The target here is a DNA-binding helix-turn-helix protein from an unclassified member of the Erysipelotrichaceae, a family of bacteria. The site is mostly helix, and its chemistry is mixed: arginines and lysines sit close to glutamates, with greasy side chains between them. A binder has to match charge with opposite charge while still covering the oily patches, and a side chain that suits one spot may be wrong a few residues away.

The binder is an antibody Fv, a heavy-chain and a light-chain variable domain. Structures and outcomes alike are computed here; nobody has measured binding. Each step starts from the best design so far, and residues are numbered sequentially along each chain.

Target sequence: MRQRTKHPATELTGMKLRELREKAGMTLRELANRSMIDFTYIKKIELGVSDPSIITLDILLQAMDLNLQDFFDSEYEYNFLQIEGNSEKNDI
Starting antibody: VH: QVKLVESGGGVVQPGRSLRLSCEASGFTDDSYWWHWVRQAPGKGLEWVAVIYVEDGDTYYADSVKGRFTISRDNSKNTVFMQMDSLRAEDTAVYYCHRQESMFQFKGEYWGQGTLVTVSS VL: DIQMTQSPSTLSASVGDRVTITCRASQSVGSFLAWYQQKAGKAPKLLIYKNSNLSSGVPSRFSGSGSETDFTLTISSLQPDDVATYYCQQARGNQWTFGQGTKVEIK

In the starting model, heavy-chain Asp55 and Asp57 pair with target Lys43, and Glu54 pairs with target Arg29. Heavy-chain Trp33, Tyr52 and Tyr59 cover greasier ground around target Phe39 and Leu47. On the light chain, Phe32 lies over target Met15, Arg18 and Glu19, while Lys50 pairs with target Glu22.

## Step 1: CDR-H3 and CDR-L3

Once heavy-chain Met102 to Ile, light-chain Ala91 to Phe and light-chain Gly93 to Arg are made, the interaction with the target is predicted to be severely undermined. The starting design stays in place. Before the change, Met102 rests on target Thr27, the backbone of Ala91 hydrogen-bonds to target Arg18, and Gly93 only grazes target Leu47. The model finds no reliable placement for the variant, so its new contacts can't be read. One possible reason is size: Phe and Arg are both much bulkier than the residues they replace.

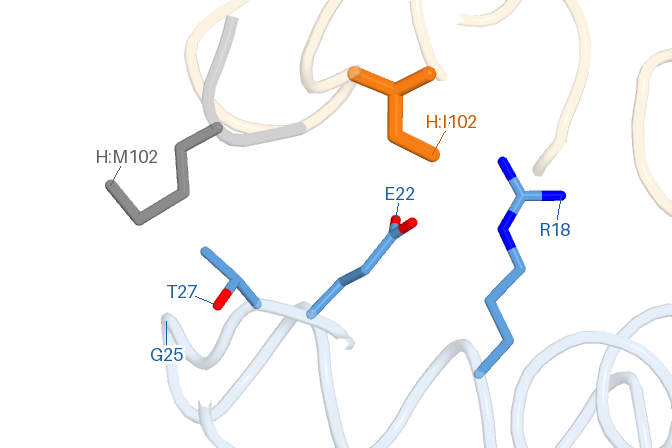
Heavy-chain Met102 (gray) to Ile (orange), laid onto the earlier pose near target Arg18, Glu22, Gly25 and Thr27 (blue). Dashes in these pictures mark polar contacts in a single prediction; a bond that most other predictions lack is treated as absent in the text.

## Step 2: CDR-H1, CDR-H2 and CDR-L1

The variant with heavy-chain Ser31 to Asp, heavy-chain Tyr52 to Phe and light-chain Phe32 to Leu is predicted to show weaker binding than the best design so far, so it is dropped. Ser31 hydrogen-bonds to target Arg29, but Asp31 holds no steady contact, even though its charge is opposite to arginine's. Phe52 still covers target Phe39 and Lys43, as Tyr52 does. Leu32 keeps Met15 and Arg18 but loses Glu19, perhaps because it is smaller than Phe and has no aromatic ring.

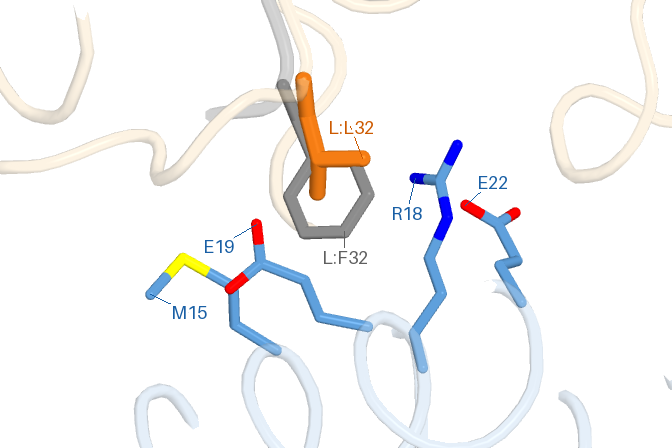
Light-chain Phe32 to Leu, beside target Met15, Arg18, Glu19 and Glu22.

## Step 3: two positions in CDR-L1

In silico, the affinity of the variant with light-chain Gly30 to Arg and light-chain Phe32 to Met declines sharply relative to the best design so far, which is kept. Gly30 sits at the edge, just touching target Met15, while Phe32 lies across Met15, Arg18 and Glu19. The model can't place the variant with confidence. Met is greasy but not aromatic, which may matter at 32, though the new Arg30 could equally be the problem.

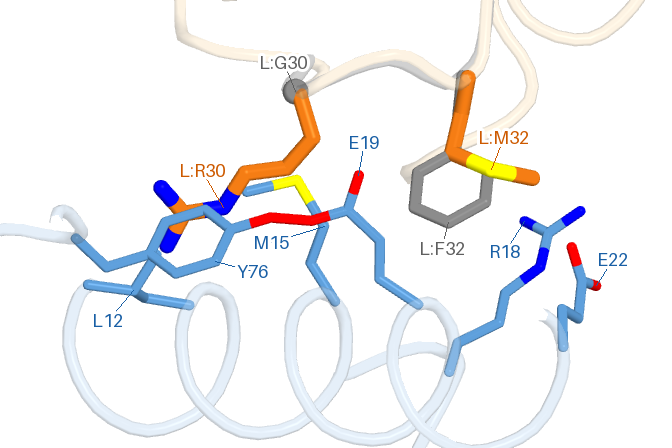
Light-chain Phe32 to Met and Gly30 to Arg, laid onto the earlier pose near target Leu12, Met15, Arg18, Glu19, Glu22 and Tyr76.

## Step 4: CDR-H2 and CDR-L1

Heavy-chain Tyr52 to Glu, light-chain Val29 to Leu and light-chain Phe32 to Glu are evaluated together for their effect on binding to the target, and the predicted call is strongly unfavorable. None is carried forward. Two aromatic residues are replaced by acids: Tyr52, which covers target Phe39 and Lys43, and Phe32, which covers Met15, Arg18 and Glu19. Val29 only brushes Met15. No trustworthy pose emerges, but a charged Glu is likely a poor substitute for a ring over greasy Phe39 or Met15.

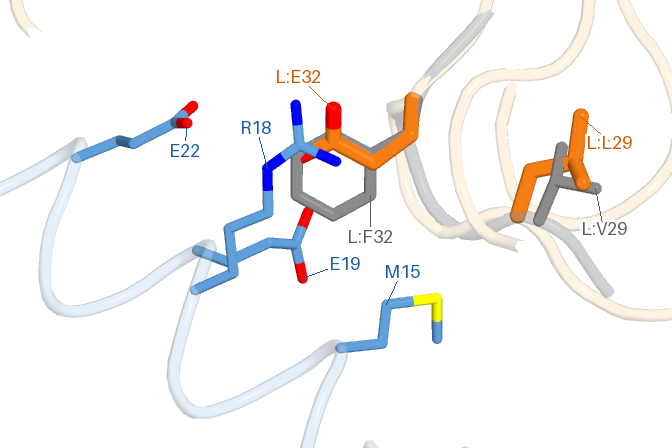
Light-chain Phe32 to Glu and Val29 to Leu, laid onto the earlier pose near target Met15, Arg18, Glu19 and Glu22.

## Step 5: CDR-H2 and CDR-H3

Once heavy-chain Glu54 to Ser, Tyr59 to Glu and Phe105 to Leu are made, the interaction with the target is predicted to be badly undermined, and the best design so far is unchanged. Glu54 forms a salt bridge with target Arg29. Tyr59 hydrogen-bonds to Lys44 and lies against Leu47 and Val49. Phe105 has no steady target contact. The variant's pose is unreliable, but Ser has no charge to offer Arg29, which probably costs something.

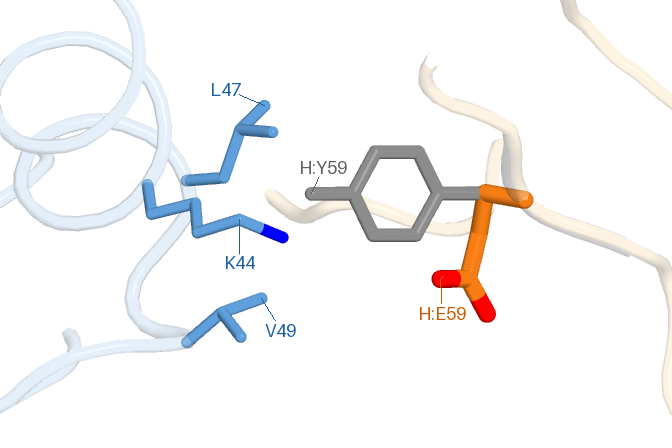
Heavy-chain Tyr59 to Glu, laid onto the earlier pose near target Lys44, Leu47 and Val49.

## Step 6: neighbors in CDR-H3

The variant with heavy-chain Met102 to Glu and Phe103 to Gly is predicted to show stronger binding than the best design so far, and it takes that place. Glu102 still sits against target Thr27, and it adds contact with Leu28 and a hydrogen bond to Leu28's backbone. Phe103 covers target Glu22, whereas Gly103 only skims Arg21, Glu22 and Met26. The pose shifts, and light-chain Trp96 lets go of Leu47. The polar Glu102 offers a hydrogen bond that Met could not, a plausible source of the predicted gain, although the two mutations aren't separated.

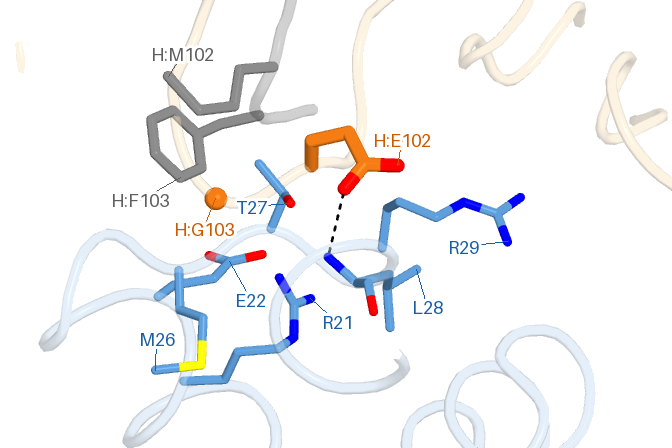
Heavy-chain Met102 to Glu and Phe103 to Gly, with the old binder laid onto the new pose, near target Arg21, Glu22, Met26, Thr27, Leu28 and Arg29.

## Step 7: CDR-H2 and CDR-L1

In silico, the affinity of the variant with heavy-chain Tyr52 to Phe and light-chain Ser31 to Thr is on par with the best design so far, so neither mutation is carried forward. Phe52 covers the same target residues as Tyr52, Phe39 and Lys43. The backbone hydrogen bond from light-chain Ser31 to target Glu19 fades to a light touch in Thr31, and the pose shifts. Tyr and Phe differ only by a hydroxyl, so the ring seems to be the part that counts at 52.

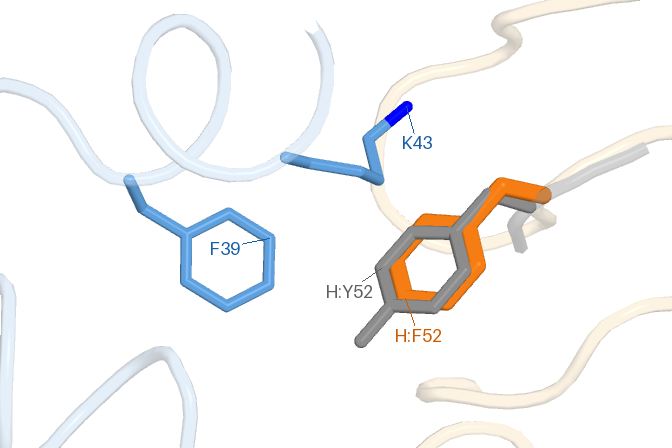
Heavy-chain Tyr52 to Phe, beside target Phe39 and Lys43.

## Step 8: two positions in CDR-L3

Light-chain Ala91 to Arg and Gly93 to Tyr are evaluated for their effect on binding to the target, and the predicted call is strongly unfavorable. The best design so far keeps Ala91 and Gly93. Ala91 makes a backbone hydrogen bond to target Arg18, and Gly93 lies just within reach of Leu47. The model doesn't commit to a pose for the variant. Both replacements are far larger than the originals, so crowding is a reasonable suspicion.

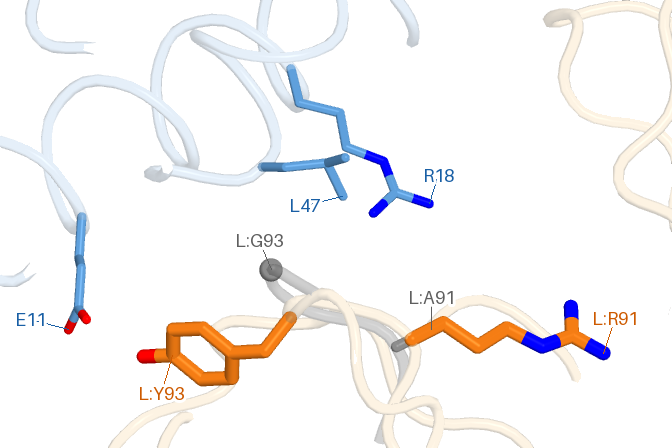
Light-chain Ala91 to Arg and Gly93 to Tyr, near target Glu11, Arg18 and Leu47.

## Step 9: CDR-L1 and CDR-L3

Once light-chain Val29 to Pro and Gly93 to Asn are made, the interaction with the target is predicted to be strengthened, and both mutations are carried forward. Pro29 grazes target Met15 just as Val29 does. Asn93 does much more than Gly93: its side chain hydrogen-bonds to the backbones of target Glu11 and Glu46 and rests on Glu11 and Leu47. The pose shifts, and light-chain Asn94 now reaches Leu47, while heavy-chain Tyr59 loses its hydrogen bond to Lys44 and light-chain Arg92 its salt bridge with Glu11. Asn's polar side chain probably explains much of the predicted gain, but Pro29 isn't ruled out.

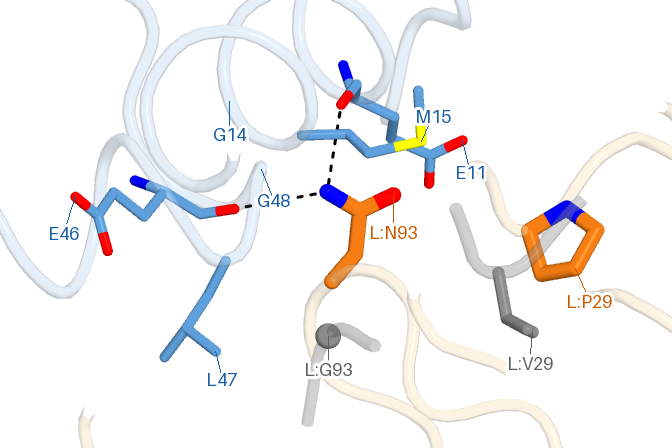
Light-chain Gly93 to Asn and Val29 to Pro, near target Glu11, Gly14, Met15, Glu46, Leu47 and Gly48.

## Step 10: CDR-H2 and CDR-L3

The variant with heavy-chain Asp57 to Arg and light-chain Asn93 to Ser is predicted to show much weaker binding than the best design so far, which keeps Asp57 and Asn93. Asp57 forms salt bridges with target Lys43 and Lys44, and Asn93 holds the backbones of Glu11 and Glu46. No dependable pose is found. Arg57 would set positive charge against two lysines, a likely cause of trouble, though the shorter Ser93 may contribute.

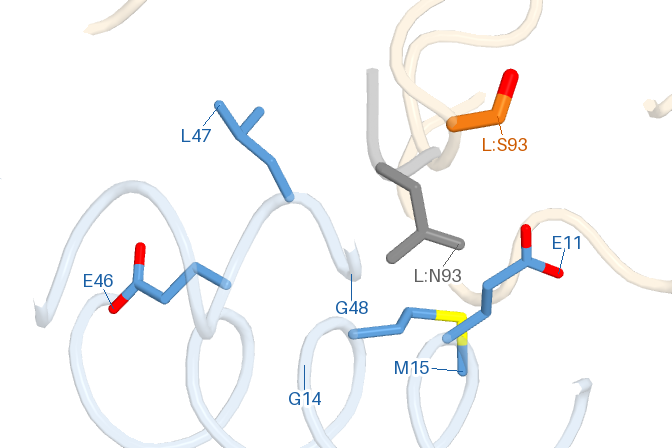
Light-chain Asn93 to Ser, laid onto the earlier pose near target Glu11, Gly14, Met15, Glu46, Leu47 and Gly48.

## Step 11: CDR-H3 and CDR-L1

In silico, the affinity of the variant with heavy-chain Phe105 to Tyr, light-chain Pro29 to Glu and light-chain Phe32 to Ile declines steeply relative to the best design so far, and all three are set aside. Phe105 has no steady contact with the target and Pro29 only a faint one with Met15, while Phe32 spans Met15, Arg18 and Glu19. The new arrangement is unresolved. Ile is greasy but lacks an aromatic ring, which may be part of the loss.

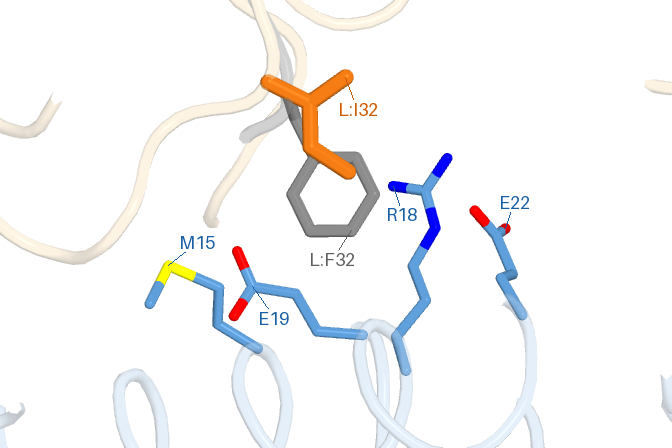
Light-chain Phe32 to Ile, laid onto the earlier pose near target Met15, Arg18, Glu19 and Glu22.

## Step 12: CDR-H1, CDR-H3 and CDR-L1

Heavy-chain Tyr32 to Val, heavy-chain Gly103 to Met and light-chain Ser31 to Thr are evaluated for their effect on binding to the target, and the predicted call is favorable. All three join the best design so far. The contacts hardly explain why. Residue 32 touches nothing steadily before or after. Gly103 brushes target Glu22, and Met103 brushes Gly25 and Thr27 instead. Thr31 keeps the backbone hydrogen bond to target Glu19 but gives up a second one that Ser31 makes.

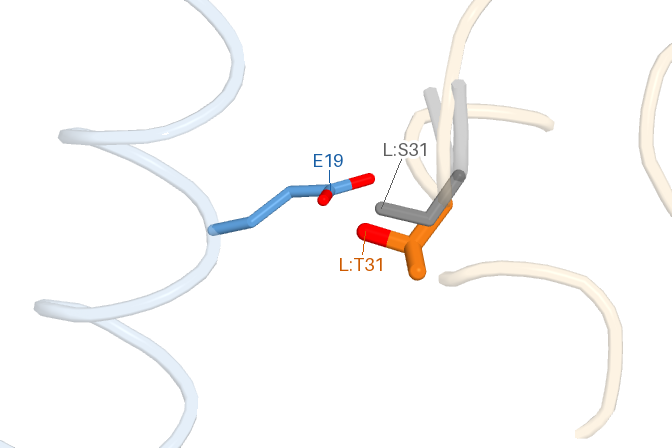
Light-chain Ser31 to Thr, beside target Glu19.

## Step 13: CDR-H2 and CDR-H3

Once heavy-chain Tyr52 to Met and Glu102 to Val are made, the interaction with the target is predicted to be greatly undermined, so Tyr52 and Glu102 remain. Tyr52 covers target Phe39 and Lys43. Glu102 now has a salt bridge with target Arg21 besides its contact with Thr27 and its hydrogen bond to the backbone of Leu28. The variant's pose is too uncertain to read. Val can neither pair with Arg21 nor make that side-chain hydrogen bond, a likely cost, but Met52 changes at the same time.

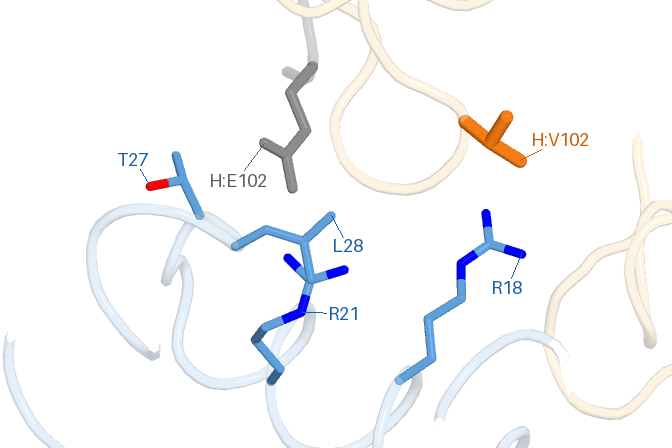
Heavy-chain Glu102 to Val, laid onto the earlier pose near target Arg18, Arg21, Thr27 and Leu28.

## Step 14: CDR-H2 and CDR-L1

The variant with heavy-chain Tyr59 to Ile and light-chain Phe32 to Ala is predicted to show far weaker binding than the best design so far, which stands. Tyr59 lies against target Leu47, and Phe32 against Met15, Arg18 and Glu19. The model offers no firm placement for the replacements. Ala is too small to cover what Phe covers, which probably hurts; the share owed to Ile59 is unknown.

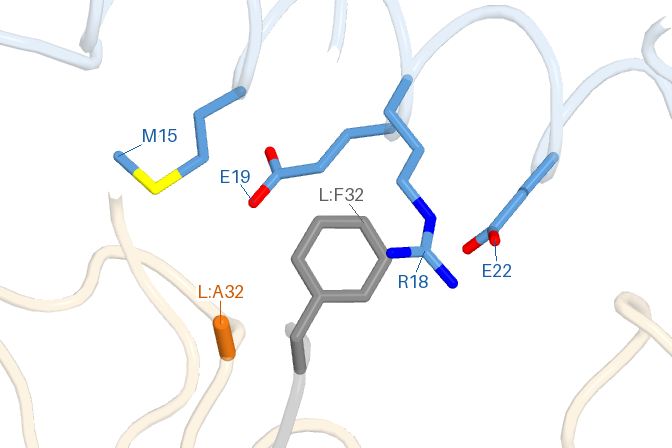
Light-chain Phe32 to Ala, near target Met15, Arg18, Glu19 and Glu22.

## Step 15: CDR-H2 and CDR-L3

In silico, the affinity of the variant with heavy-chain Tyr52 to Phe, light-chain Arg92 to Tyr and light-chain Asn93 to Arg declines heavily relative to the best design so far, and none is kept. This time the pose is readable. Phe52 and Tyr92 hold the same target residues as their predecessors, Phe39 and Lys43 for one and Met15 for the other. Arg93 gains a salt bridge with target Glu11 but loses Asn93's hydrogen bonds to the backbones of Glu11 and Glu46, and its contact with Leu47. Elsewhere, light-chain Asn94 leaves Leu47, and heavy-chain Glu102 leaves Thr27 and ends up near the like-charged Glu22. The new salt bridge apparently doesn't make up for these losses.

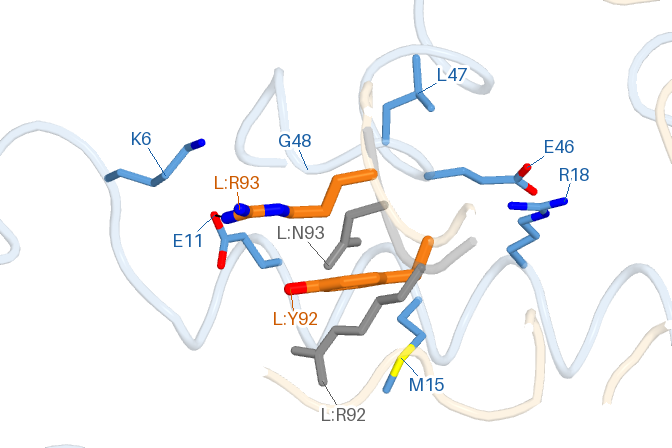
Light-chain Asn93 to Arg and Arg92 to Tyr, near target Lys6, Glu11, Met15, Arg18, Glu46, Leu47 and Gly48.

## Step 16: CDR-H2 and CDR-L3

Heavy-chain Tyr59 to Asn and light-chain Ala91 to Pro are evaluated for their effect on binding to the target, and the predicted call is strongly unfavorable. Tyr59 and Ala91 stay. Tyr59 rests on target Leu47, and the backbone of Ala91 hydrogen-bonds to Arg18. Where the variant would sit is unclear. Small, polar Asn is probably a weak partner for greasy Leu47, but Pro91 could be just as much to blame.

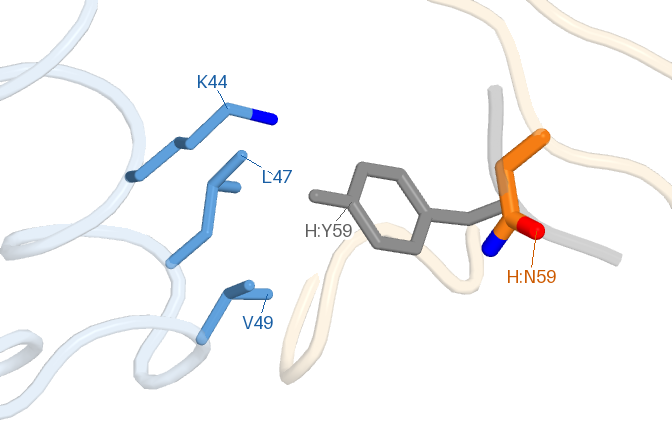
Heavy-chain Tyr59 to Asn, near target Lys44, Leu47 and Val49.

## Step 17: CDR-H2 and CDR-L1

Once heavy-chain Tyr59 to Arg and light-chain Thr31 to Ser are made, the interaction with the target is predicted to be heavily undermined, and the best design so far is retained. The visible contacts don't account for a drop this large. Arg59 still lies against target Leu47, and Ser31 even adds contact with Glu19. The one listed loss is the hydrogen bond between heavy-chain Asp55 and target Thr40. Ser31 also belongs to earlier best designs, so Arg59 is the likelier culprit, though this isn't proven.

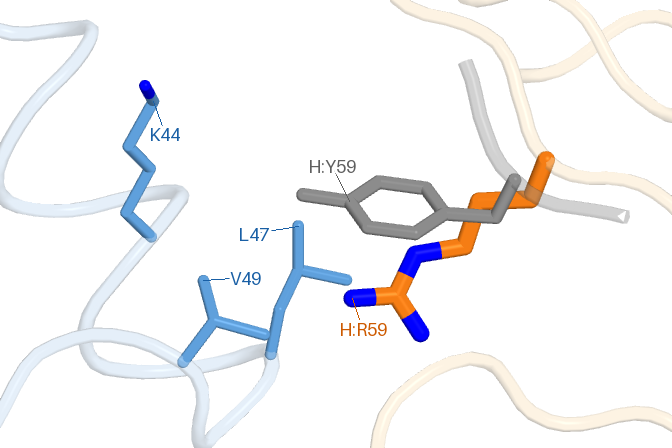
Heavy-chain Tyr59 to Arg, near target Lys44, Leu47 and Val49.

## Step 18: CDR-H2 and CDR-L1

The variant with heavy-chain Tyr52 to Asn and light-chain Ser28 to Gln is predicted to show much weaker binding than the best design so far, and neither mutation is adopted. Tyr52 covers target Phe39 and Lys43, while Ser28 only brushes Met15 and Tyr76. The variant has no settled pose. Asn lacks an aromatic ring to lay over Phe39, the more likely weak point, though Gln28 can't be excluded.

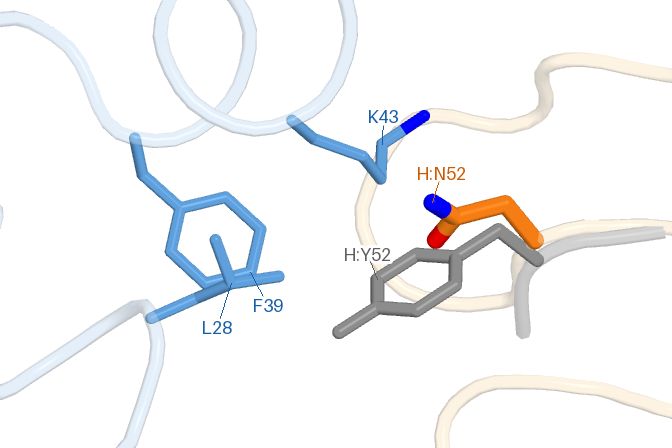
Heavy-chain Tyr52 to Asn, laid onto the earlier pose near target Leu28, Phe39 and Lys43.

## The final design

The overall best is the design formed at step 12, predicted to be far better than the start. It carries heavy-chain Val32, Glu102 and Met103, and light-chain Pro29, Thr31 and Asn93.

Final antibody: VH: QVKLVESGGGVVQPGRSLRLSCEASGFTDDSVWWHWVRQAPGKGLEWVAVIYVEDGDTYYADSVKGRFTISRDNSKNTVFMQMDSLRAEDTAVYYCHRQESEMQFKGEYWGQGTLVTVSS VL: DIQMTQSPSTLSASVGDRVTITCRASQSPGTFLAWYQQKAGKAPKLLIYKNSNLSSGVPSRFSGSGSETDFTLTISSLQPDDVATYYCQQARNNQWTFGQGTKVEIK

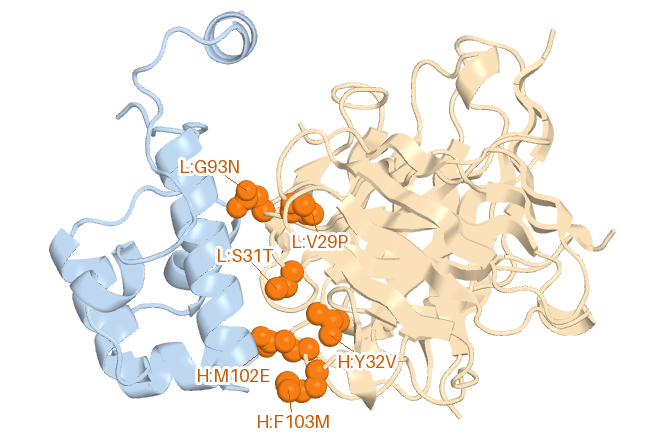
The whole final complex, with the target in pale blue, the binder in pale orange, and the side chains that differ from the start as orange spheres.

## What this target wants from a binder

The predictions favor acids on the heavy chain facing the target's basic residues: Glu54 toward Arg29, Asp55 toward Lys43, Asp57 toward Lys43 and Lys44, and Glu102 toward Arg21. Replacing Glu54, Asp57 or Glu102 is predicted to be far worse each time, though always alongside other mutations. On the light chain the charges reverse, with Lys50 facing target Glu22.

They also favor aromatic rings over the greasier spots. At heavy-chain 52, Phe can stand in for Tyr without a predicted loss in one pairing, while Glu, Met and Asn all appear in variants predicted to be much weaker. Heavy-chain Tyr59 and light-chain Phe32 look similarly hard to replace, but no mutation there is tested alone.

In CDR-L3, the predictions favor a small residue at light-chain 91, where Phe, Arg and Pro all accompany large predicted losses, and Asn at 93, where its side chain can hold the backbones of target Glu11 and Glu46. Arg, Tyr and Ser at 93 all appear in variants predicted to be much weaker, again in company.

What to avoid, on this evidence, is positive charge facing Lys43 and Lys44, bulk at light-chain 91, and trading a ring for a small or charged side chain where it covers the target. A new salt bridge is not a sure gain either, if it costs well-placed hydrogen bonds.